The target was a putative toxin-antitoxin system toxin component of the PIN family, from Actinomycetota.

Target sequence: MISAVLDTNTTVSGVGWGGTPGALLDATLAGHCEIVTSPALLDELRRVLSYPKLQAVIGDADELIELLALAAVVVAPTETVELARDPDDDRLIEAALGANADVIVTGDQDLLSLGHIDEIQVLTPREFLEALRPDS

Starting minibinder: QKHYLKFRALKLFVRNFLSREGSNAFEEAFAELKEFLEENGAEFDEEEMRAMARNLARKIRRRRQ

In silico complex, binder last:
Amino acid sequence: MISAVLDTNTTVSGVGWGGTPGALLDATLAGHCEIVTSPALLDELRRVLSYPKLQAVIGDADELIELLALAAVVVAPTETVELARDPDDDRLIEAALGANADVIVTGDQDLLSLGHIDEIQVLTPREFLEALRPDS
Amino acid sequence: QKHYLKFRALKLFVRNFLSREGSNAFEEAFAELKEFLEENGAEFDEEEMRAMARNLARKIRRRRQ
């Protein structure tokens, strides 16, 4: 089973507006892929989901966090890194390394330009969803 | 908005599944999930939602073991 870490923007987009990120979250909830997260990533997600504008669209952030934490594998990374320009991206990389995830899913071009980190692929939500589907 | 309703429905399923015991717990909690989506006018694929509910139920049972 393929495992991935999702950046916060992908998760927020999927919950609020659906689309390709939404289909990815559906696949996670149905057990077709394994999502890895961490306390730091869940804290970031909670902060973003708590913005009043997003709560008007999405509803209670804690309710969503509880559901996602149930569906995901939560790891506590033991190593820290300084690989990205944005320290929040380092939290994403740390979770992926800590769980030995197959993929980091992001729309961030700075991360995408890396292509991979060790054996971890950096993919867009569309690229990852395509990798989950059988050939037609 | 539509995807958010799915997450609320799944959270409702989890709450109801946790509060019930016996062989009917899954189907009773799932029936309430469907009712929630129907009452809110959400379009959904029943088989897709059932797969999600089954996966969540499995994870709940694993954590209780």

All structures were modeled, and the effects on binding are estimates that have not been tested by experiment.

The first mutant, H3M/Y4V/K11M, was predicted to be neutral relative to the starting design, which remained the template. In the binder's first helix, Met3 gained packing on target Val15 and Leu25 but lost the histidine's hydrogen bond to Asp26. Val4 still met target Ile58, without the backbone hydrogen bond to Val15, and Met11 exchanged a salt bridge to target Glu66 for contact with Leu67. Gains and losses may have canceled.

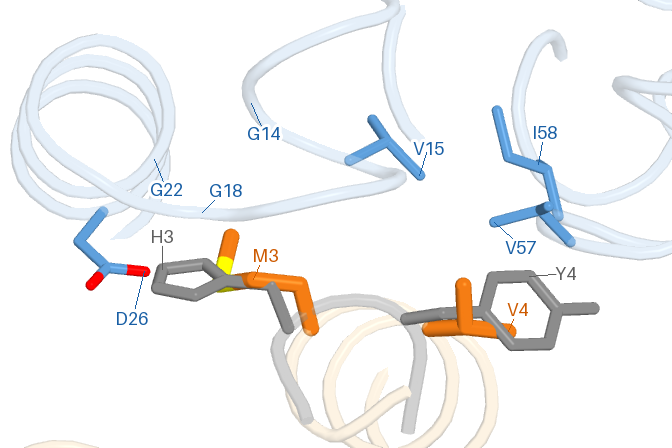
H3M and Y4V near target Val15, Gly22, Asp26 and Ile58, with old side chains gray, new ones orange and target residues blue. In every panel, a dashed line is a polar contact in that particular model; some don't hold up in repeat predictions, and the text doesn't count them.

Y4S/M52Y/I60Y was predicted to diminish binding. The small, polar Ser4 only grazed target Val15 and Ile58. In the binder's third helix, the new tyrosines kept their predecessors' partners, but nearby Asn55 stopped packing on target Leu29 and Ala30. Lost packing in either helix could have been responsible.

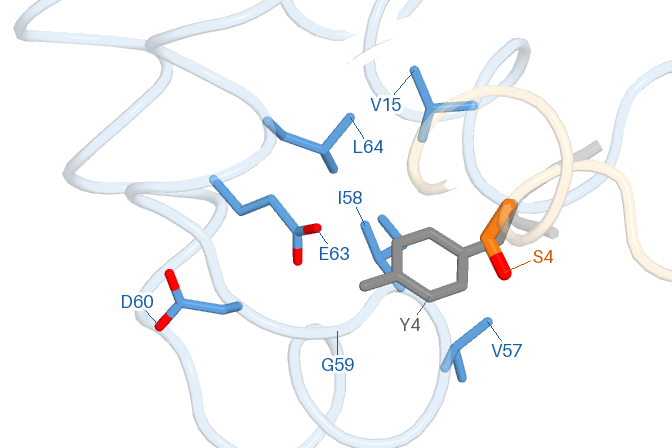
Y4S near target Val15, Val57 and Ile58.

F7L/L56Q came out behind in the prediction. Binder Leu7 retained most of the phenylalanine's hydrophobic contacts, losing target Leu25. Gln56, however, gave up the leucine's packing on target Leu67, Leu70 and Ala71, and binder Val14 and Lys59 also lost contact with Leu70. A polar amide probably suited this nonpolar patch poorly.

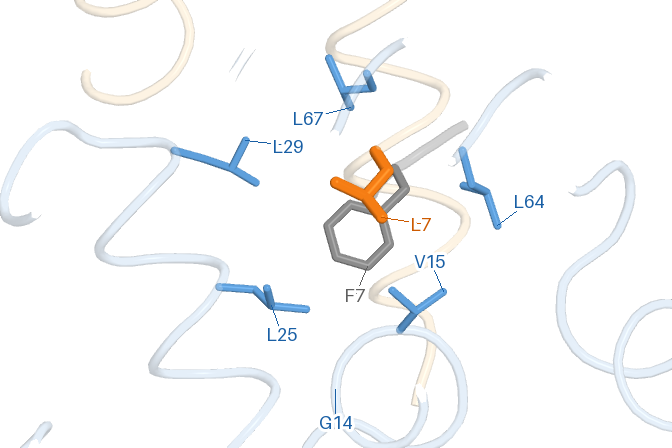
F7L near target Val15, Leu25, Leu29, Leu64 and Leu67.

Predicted affinity was far lower for A51H/K59F. In the third helix, His51 added a hydrogen bond to the backbone of target Ala30, while Phe59 kept the lysine's contact with target Ala71 but not Leu70. A rigid ring may have fitted less well than a flexible chain, although these modest changes did not explain the size of the drop.

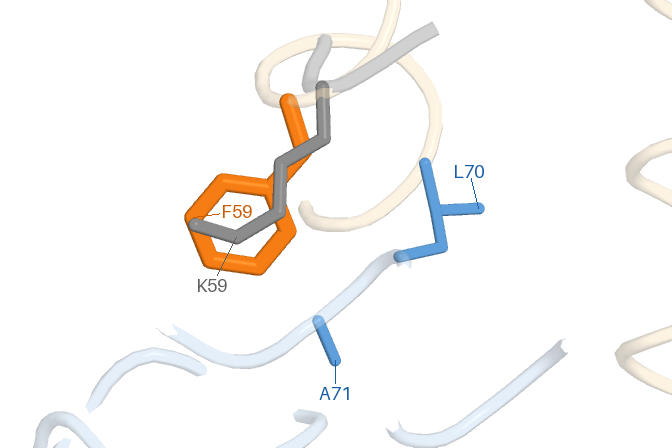
K59F beside target Leu70 and Ala71.

Y4V/K11S was predicted to boost binding and became the template. Val4 lost the backbone hydrogen bond to target Val15 but packed on Val15, Gly16 and Ile58. Ser11 stayed against target Glu63 without the lysine's salt bridge to Glu66, and binder Arg15 now paired with Glu63. The smaller side chains may have let the helix settle more comfortably, but their contributions were not separated.

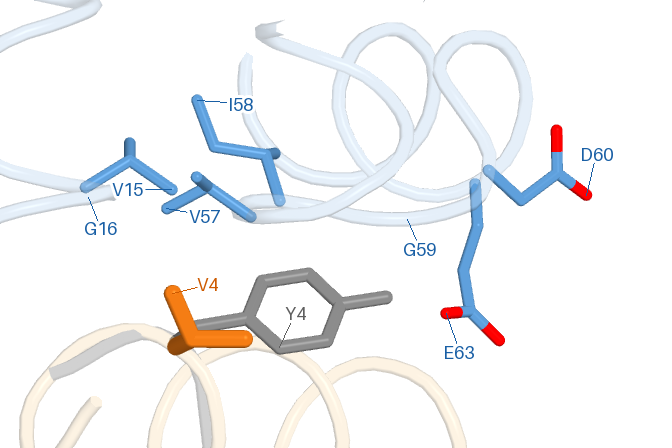
Y4V near target Val15, Gly16 and Ile58.

S11D/R15Q/N55D scored far below the new template. Asp11 placed a negative charge beside target Glu63 and Glu66, and Gln15 removed the salt bridge to Glu63. Asp55 lost the asparagine's packing and its hydrogen bond to the backbone of target Leu29, consistent with a carboxylate being unable to donate to a carbonyl. Each mutation plausibly contributed.

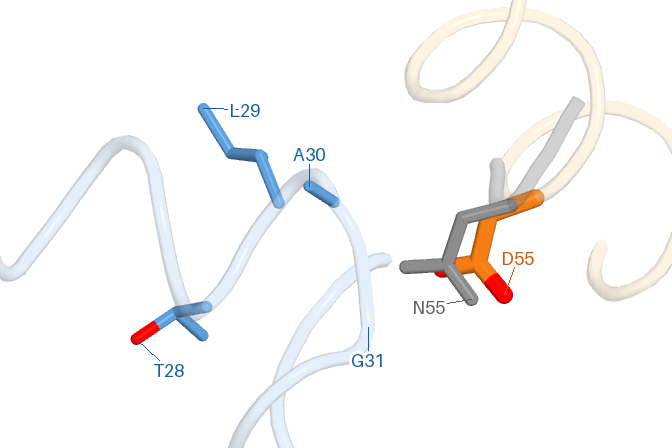
N55D near target Leu29 and Ala30.

The mutant K6M/M52V was predicted to be deleterious. Met6 could not maintain the lysine's salt bridge to target Asp26, and the shorter Val52 reached only target Leu29, where methionine had also covered Asp26 and Ala30. This part of the target appeared to favor positive charge and a longer reach.

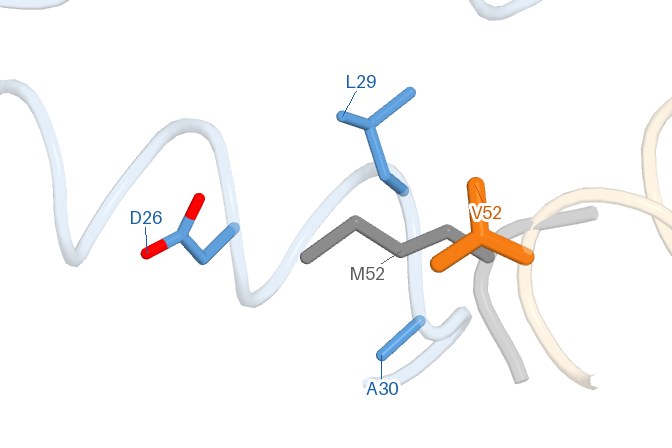
M52V near target Asp26, Leu29 and Ala30.

With L10R/A51P, predicted affinity was much lower. Arg10 kept the leucine's contacts with target Leu29 and Leu67 and gained a salt bridge to Asp26, but it brought a charge among hydrophobic side chains. Pro51, which lacks a backbone amide hydrogen, may have distorted the third helix. Binder Val4, Phe7 and Leu56 all lost some packing.

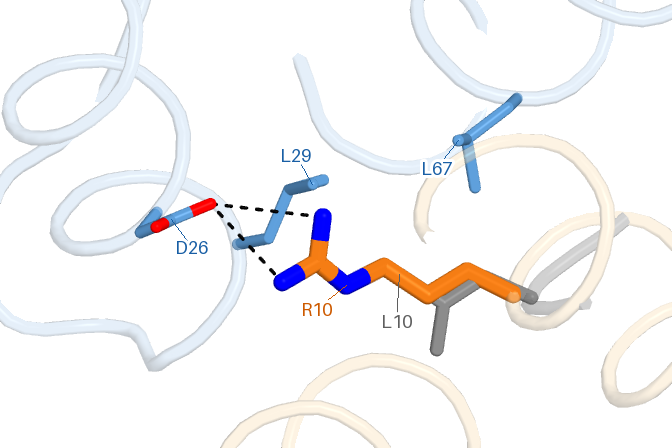
L10R near target Asp26, Leu29 and Leu67.

F7H/S11R/K59R scored below the template. Arg11 formed a salt bridge to target Glu66, though binder Arg15 lost its own to Glu63, and Arg59 hydrogen-bonded to the backbone of target Leu70 and Ala72. His7 kept only target Val15, abandoning Leu25, Leu29 and Leu67. The new polar contacts apparently did not offset the lost hydrophobic ones.

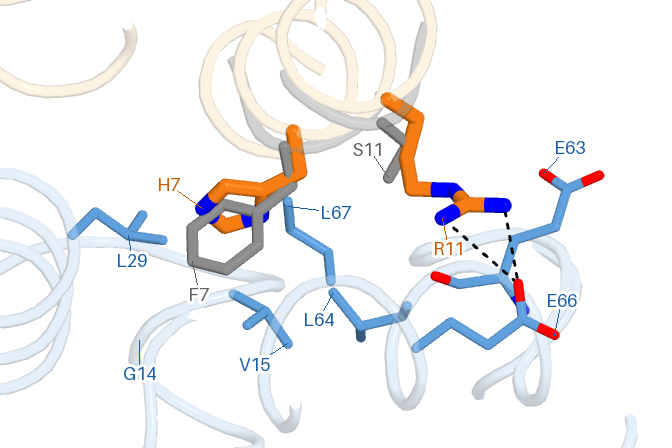
F7H and S11R near target Val15, Leu29, Glu63, Glu66 and Leu67.

L56V alone was predicted to diminish binding. Leucine had packed on target Leu67, Leu70 and Ala71, whereas the shorter valine only brushed the two leucines. Together with the earlier Gln56 mutant, this suggested that the position needed both length and nonpolar character.

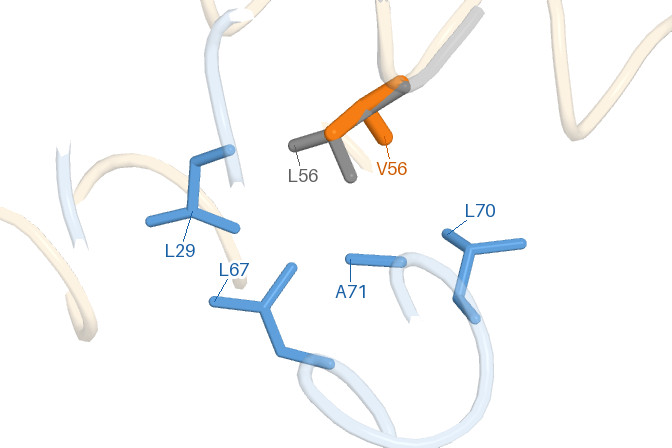
L56V near target Leu67, Leu70 and Ala71.

F7M/L10P/K59E came out far behind in the prediction. No reliable binding arrangement emerged, so new contacts could not be assigned. Proline may have disrupted the first helix where Leu10 had met target Leu29 and Leu67, and Glu59 reversed a charge beside target Leu70 and Ala71. The effect of Met7 could not be distinguished from these.

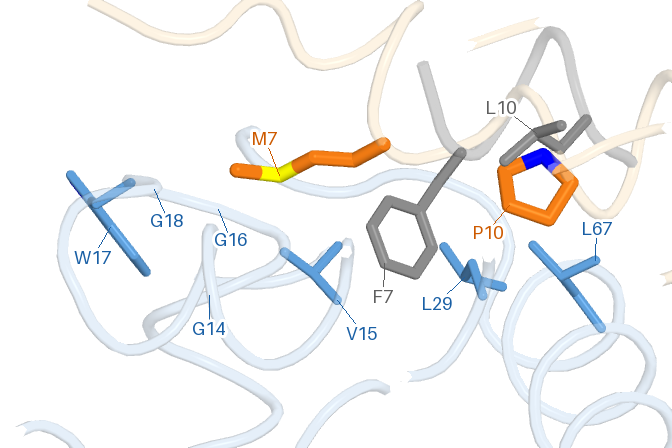
F7M and L10P near target Val15, Leu29 and Leu67, with the mutant overlaid on the template's pose.

Predicted affinity was also lower for Q1F/H3R/L10N. Phe1, at the binder's N terminus, found no stable partner. Arg3 retained target Gly18 but lost Val15 and Gly22, and the polar Asn10 retained target Leu67 but lost Leu29. Reduced packing along the first helix was a likely cause.

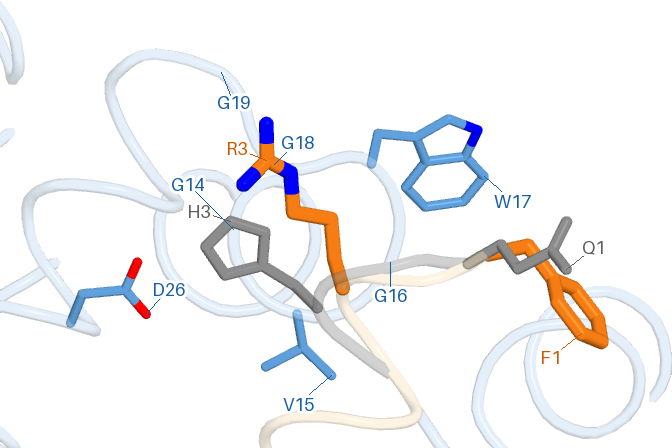
H3R and Q1F near target Val15, Gly16 and Gly18.

R8V left predicted binding essentially unchanged and was not retained. In this template, binder Arg8 lay only loosely against target Glu63, and valine made no persistent contact, so there was probably little to lose.

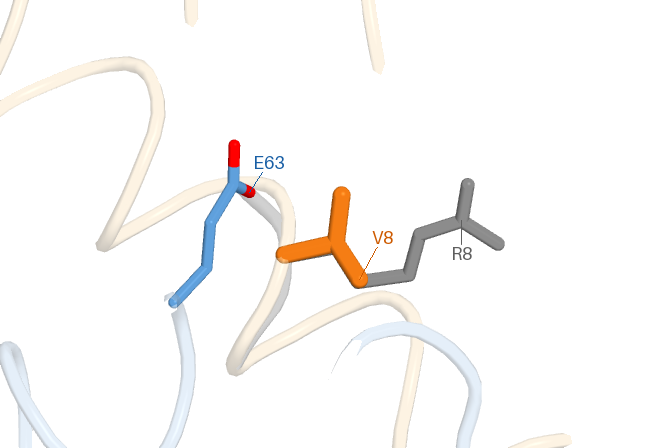
R8V near target Glu63.

F7L on its own was predicted to be beneficial and was carried forward. Leu7 kept target Val15 and Leu67, gave up Leu25 and Leu29, and picked up Leu64. The smaller aliphatic side chain may have fitted this hydrophobic surface better than the ring. The result also pointed to Gln56 as the liability in F7L/L56Q, although that mutant had a different template.

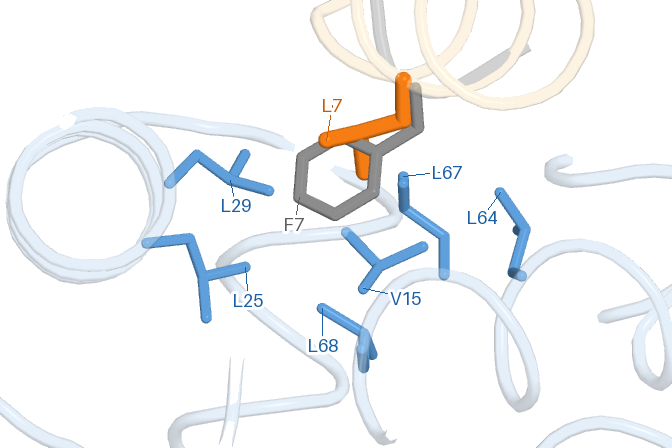
F7L near target Val15, Leu25, Leu29, Leu64 and Leu67.

L7M/F44R scored below this template. Met7 shifted from target Val15 and Leu64 toward Leu29 and Leu68 while keeping Leu67. Binder position 44, in a loop, had no lasting target contact with either side chain. The loss could have reflected the shifted packing or an effect of Arg44 on the binder's own fold.

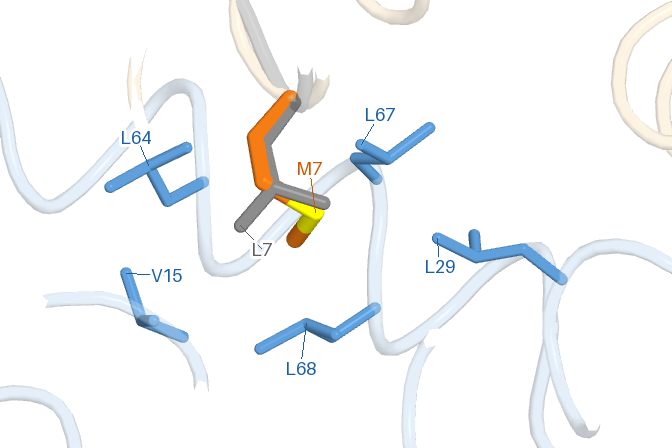
L7M near target Val15, Leu29, Leu64, Leu67 and Leu68.

H3Q/L18E/E35R came out ahead in the prediction and became the template. Gln3 preserved the histidine's hydrogen bond to the backbone of target Gly14 and its packing on Gly18, but lost Gly22 and Asp26. Binder positions 18 and 35, in the first and second helices, made no consistent target contact before or after, and binder Arg63 lost its hydrogen bonds to the target backbone. These changes did not explain the gain.

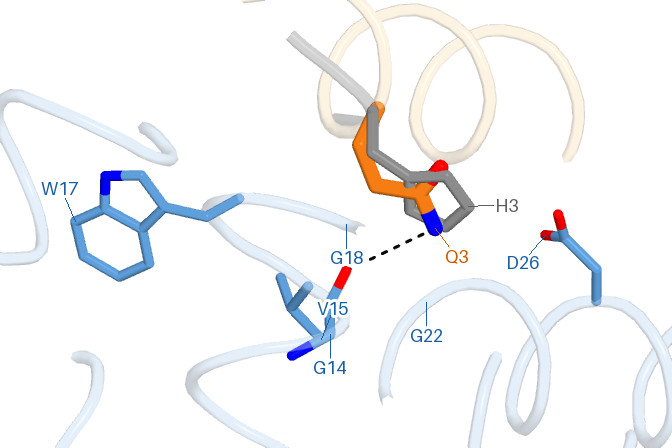
H3Q near target Gly14, Gly18, Gly22 and Asp26.

Q1N/L7F/S11K was predicted to be deleterious. Asn1 hydrogen-bonded to the backbone of target Gly16, Phe7 spread onto target Leu25, Leu29 and Leu64, and Lys11 regained the salt bridge to target Glu66. However, binder Arg8, which in this template packed on target Leu64 and hydrogen-bonded to the backbone of Ile58 and Asp60, lost those contacts. The bulkier residues at 7 and 11 may have displaced the helix.

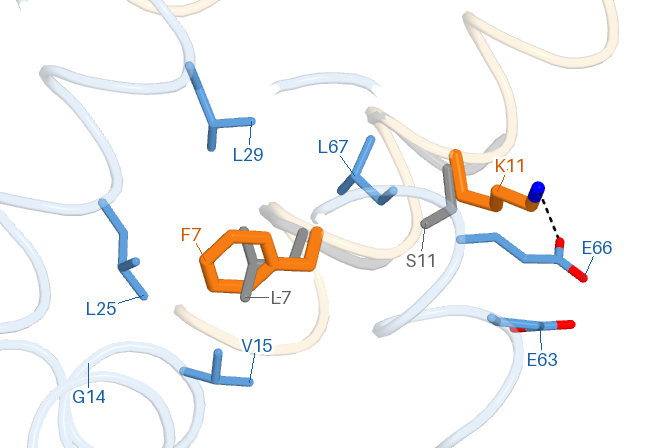
L7F and S11K near target Val15, Leu25, Leu29, Glu66 and Leu67.

K59R was predicted to be neutral, and lysine was kept. Both side chains packed on target Leu70 and Ala71 and hydrogen-bonded to the Ala71 backbone. Arginine added bonds to the backbone of target Leu70 and Ala72, perhaps offset by binder Leu56 losing contact with Ala71.

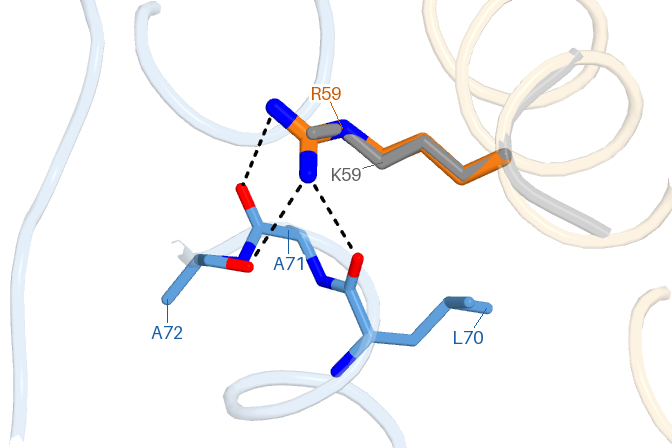
K59R beside target Leu70, Ala71 and Ala72.

The best design overall carried H3Q, Y4V, F7L, K11S, L18E and E35R. It had a confidently modeled interface and was predicted to bind far better than the starting design.

Final sequence: QKQVLKLRALSLFVRNFESREGSNAFEEAFAELKRFLEENGAEFDEEEMRAMARNLARKIRRRRQ

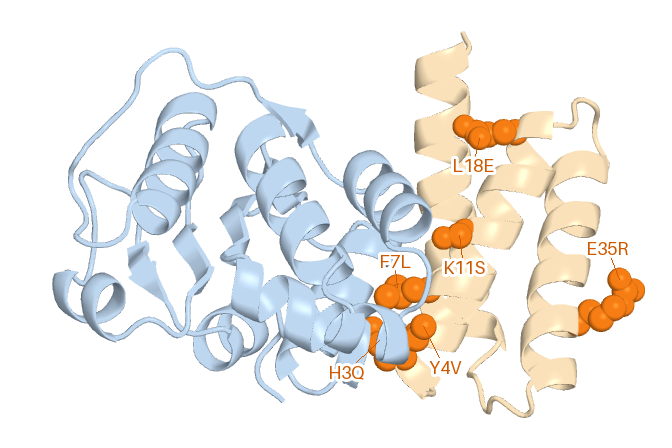
The final complex, with the target pale blue, the binder pale orange and side chains that differ from the start as orange spheres.

The predictions favored a binder whose first and third helices covered the hydrophobic surface formed by target Val15, Leu29, Leu67, Leu70 and Ala71. Leucines at binder positions 7, 10 and 56 formed the center of the interface, flanked by Val14, Met52 and Ile60. Single mutations gave the clearest evidence, favoring leucine over phenylalanine at 7 and over valine at 56. Compact Val4 against target Ile58 and small Ser11 beside target Glu63 were favored as a pair.

At the edges, the preferred design placed positive charges near target acids, with Lys6 at Asp26 and Arg8 and Arg15 at Glu63, although Arg8 had been dispensable in an earlier template. Hydrogen-bond donors faced the target backbone: Gln3 at Gly14, Asn55 at Leu29, and lysine or arginine at position 59 beside Ala71. Mutants with polar residues at 7, 10 or 56, acids at 11, 55 or 59, or prolines within the contacting helices all fared worse in the prediction, though each carried other mutations too. Added salt bridges and hydrogen bonds did not rescue predicted binding when the central packing was eroded.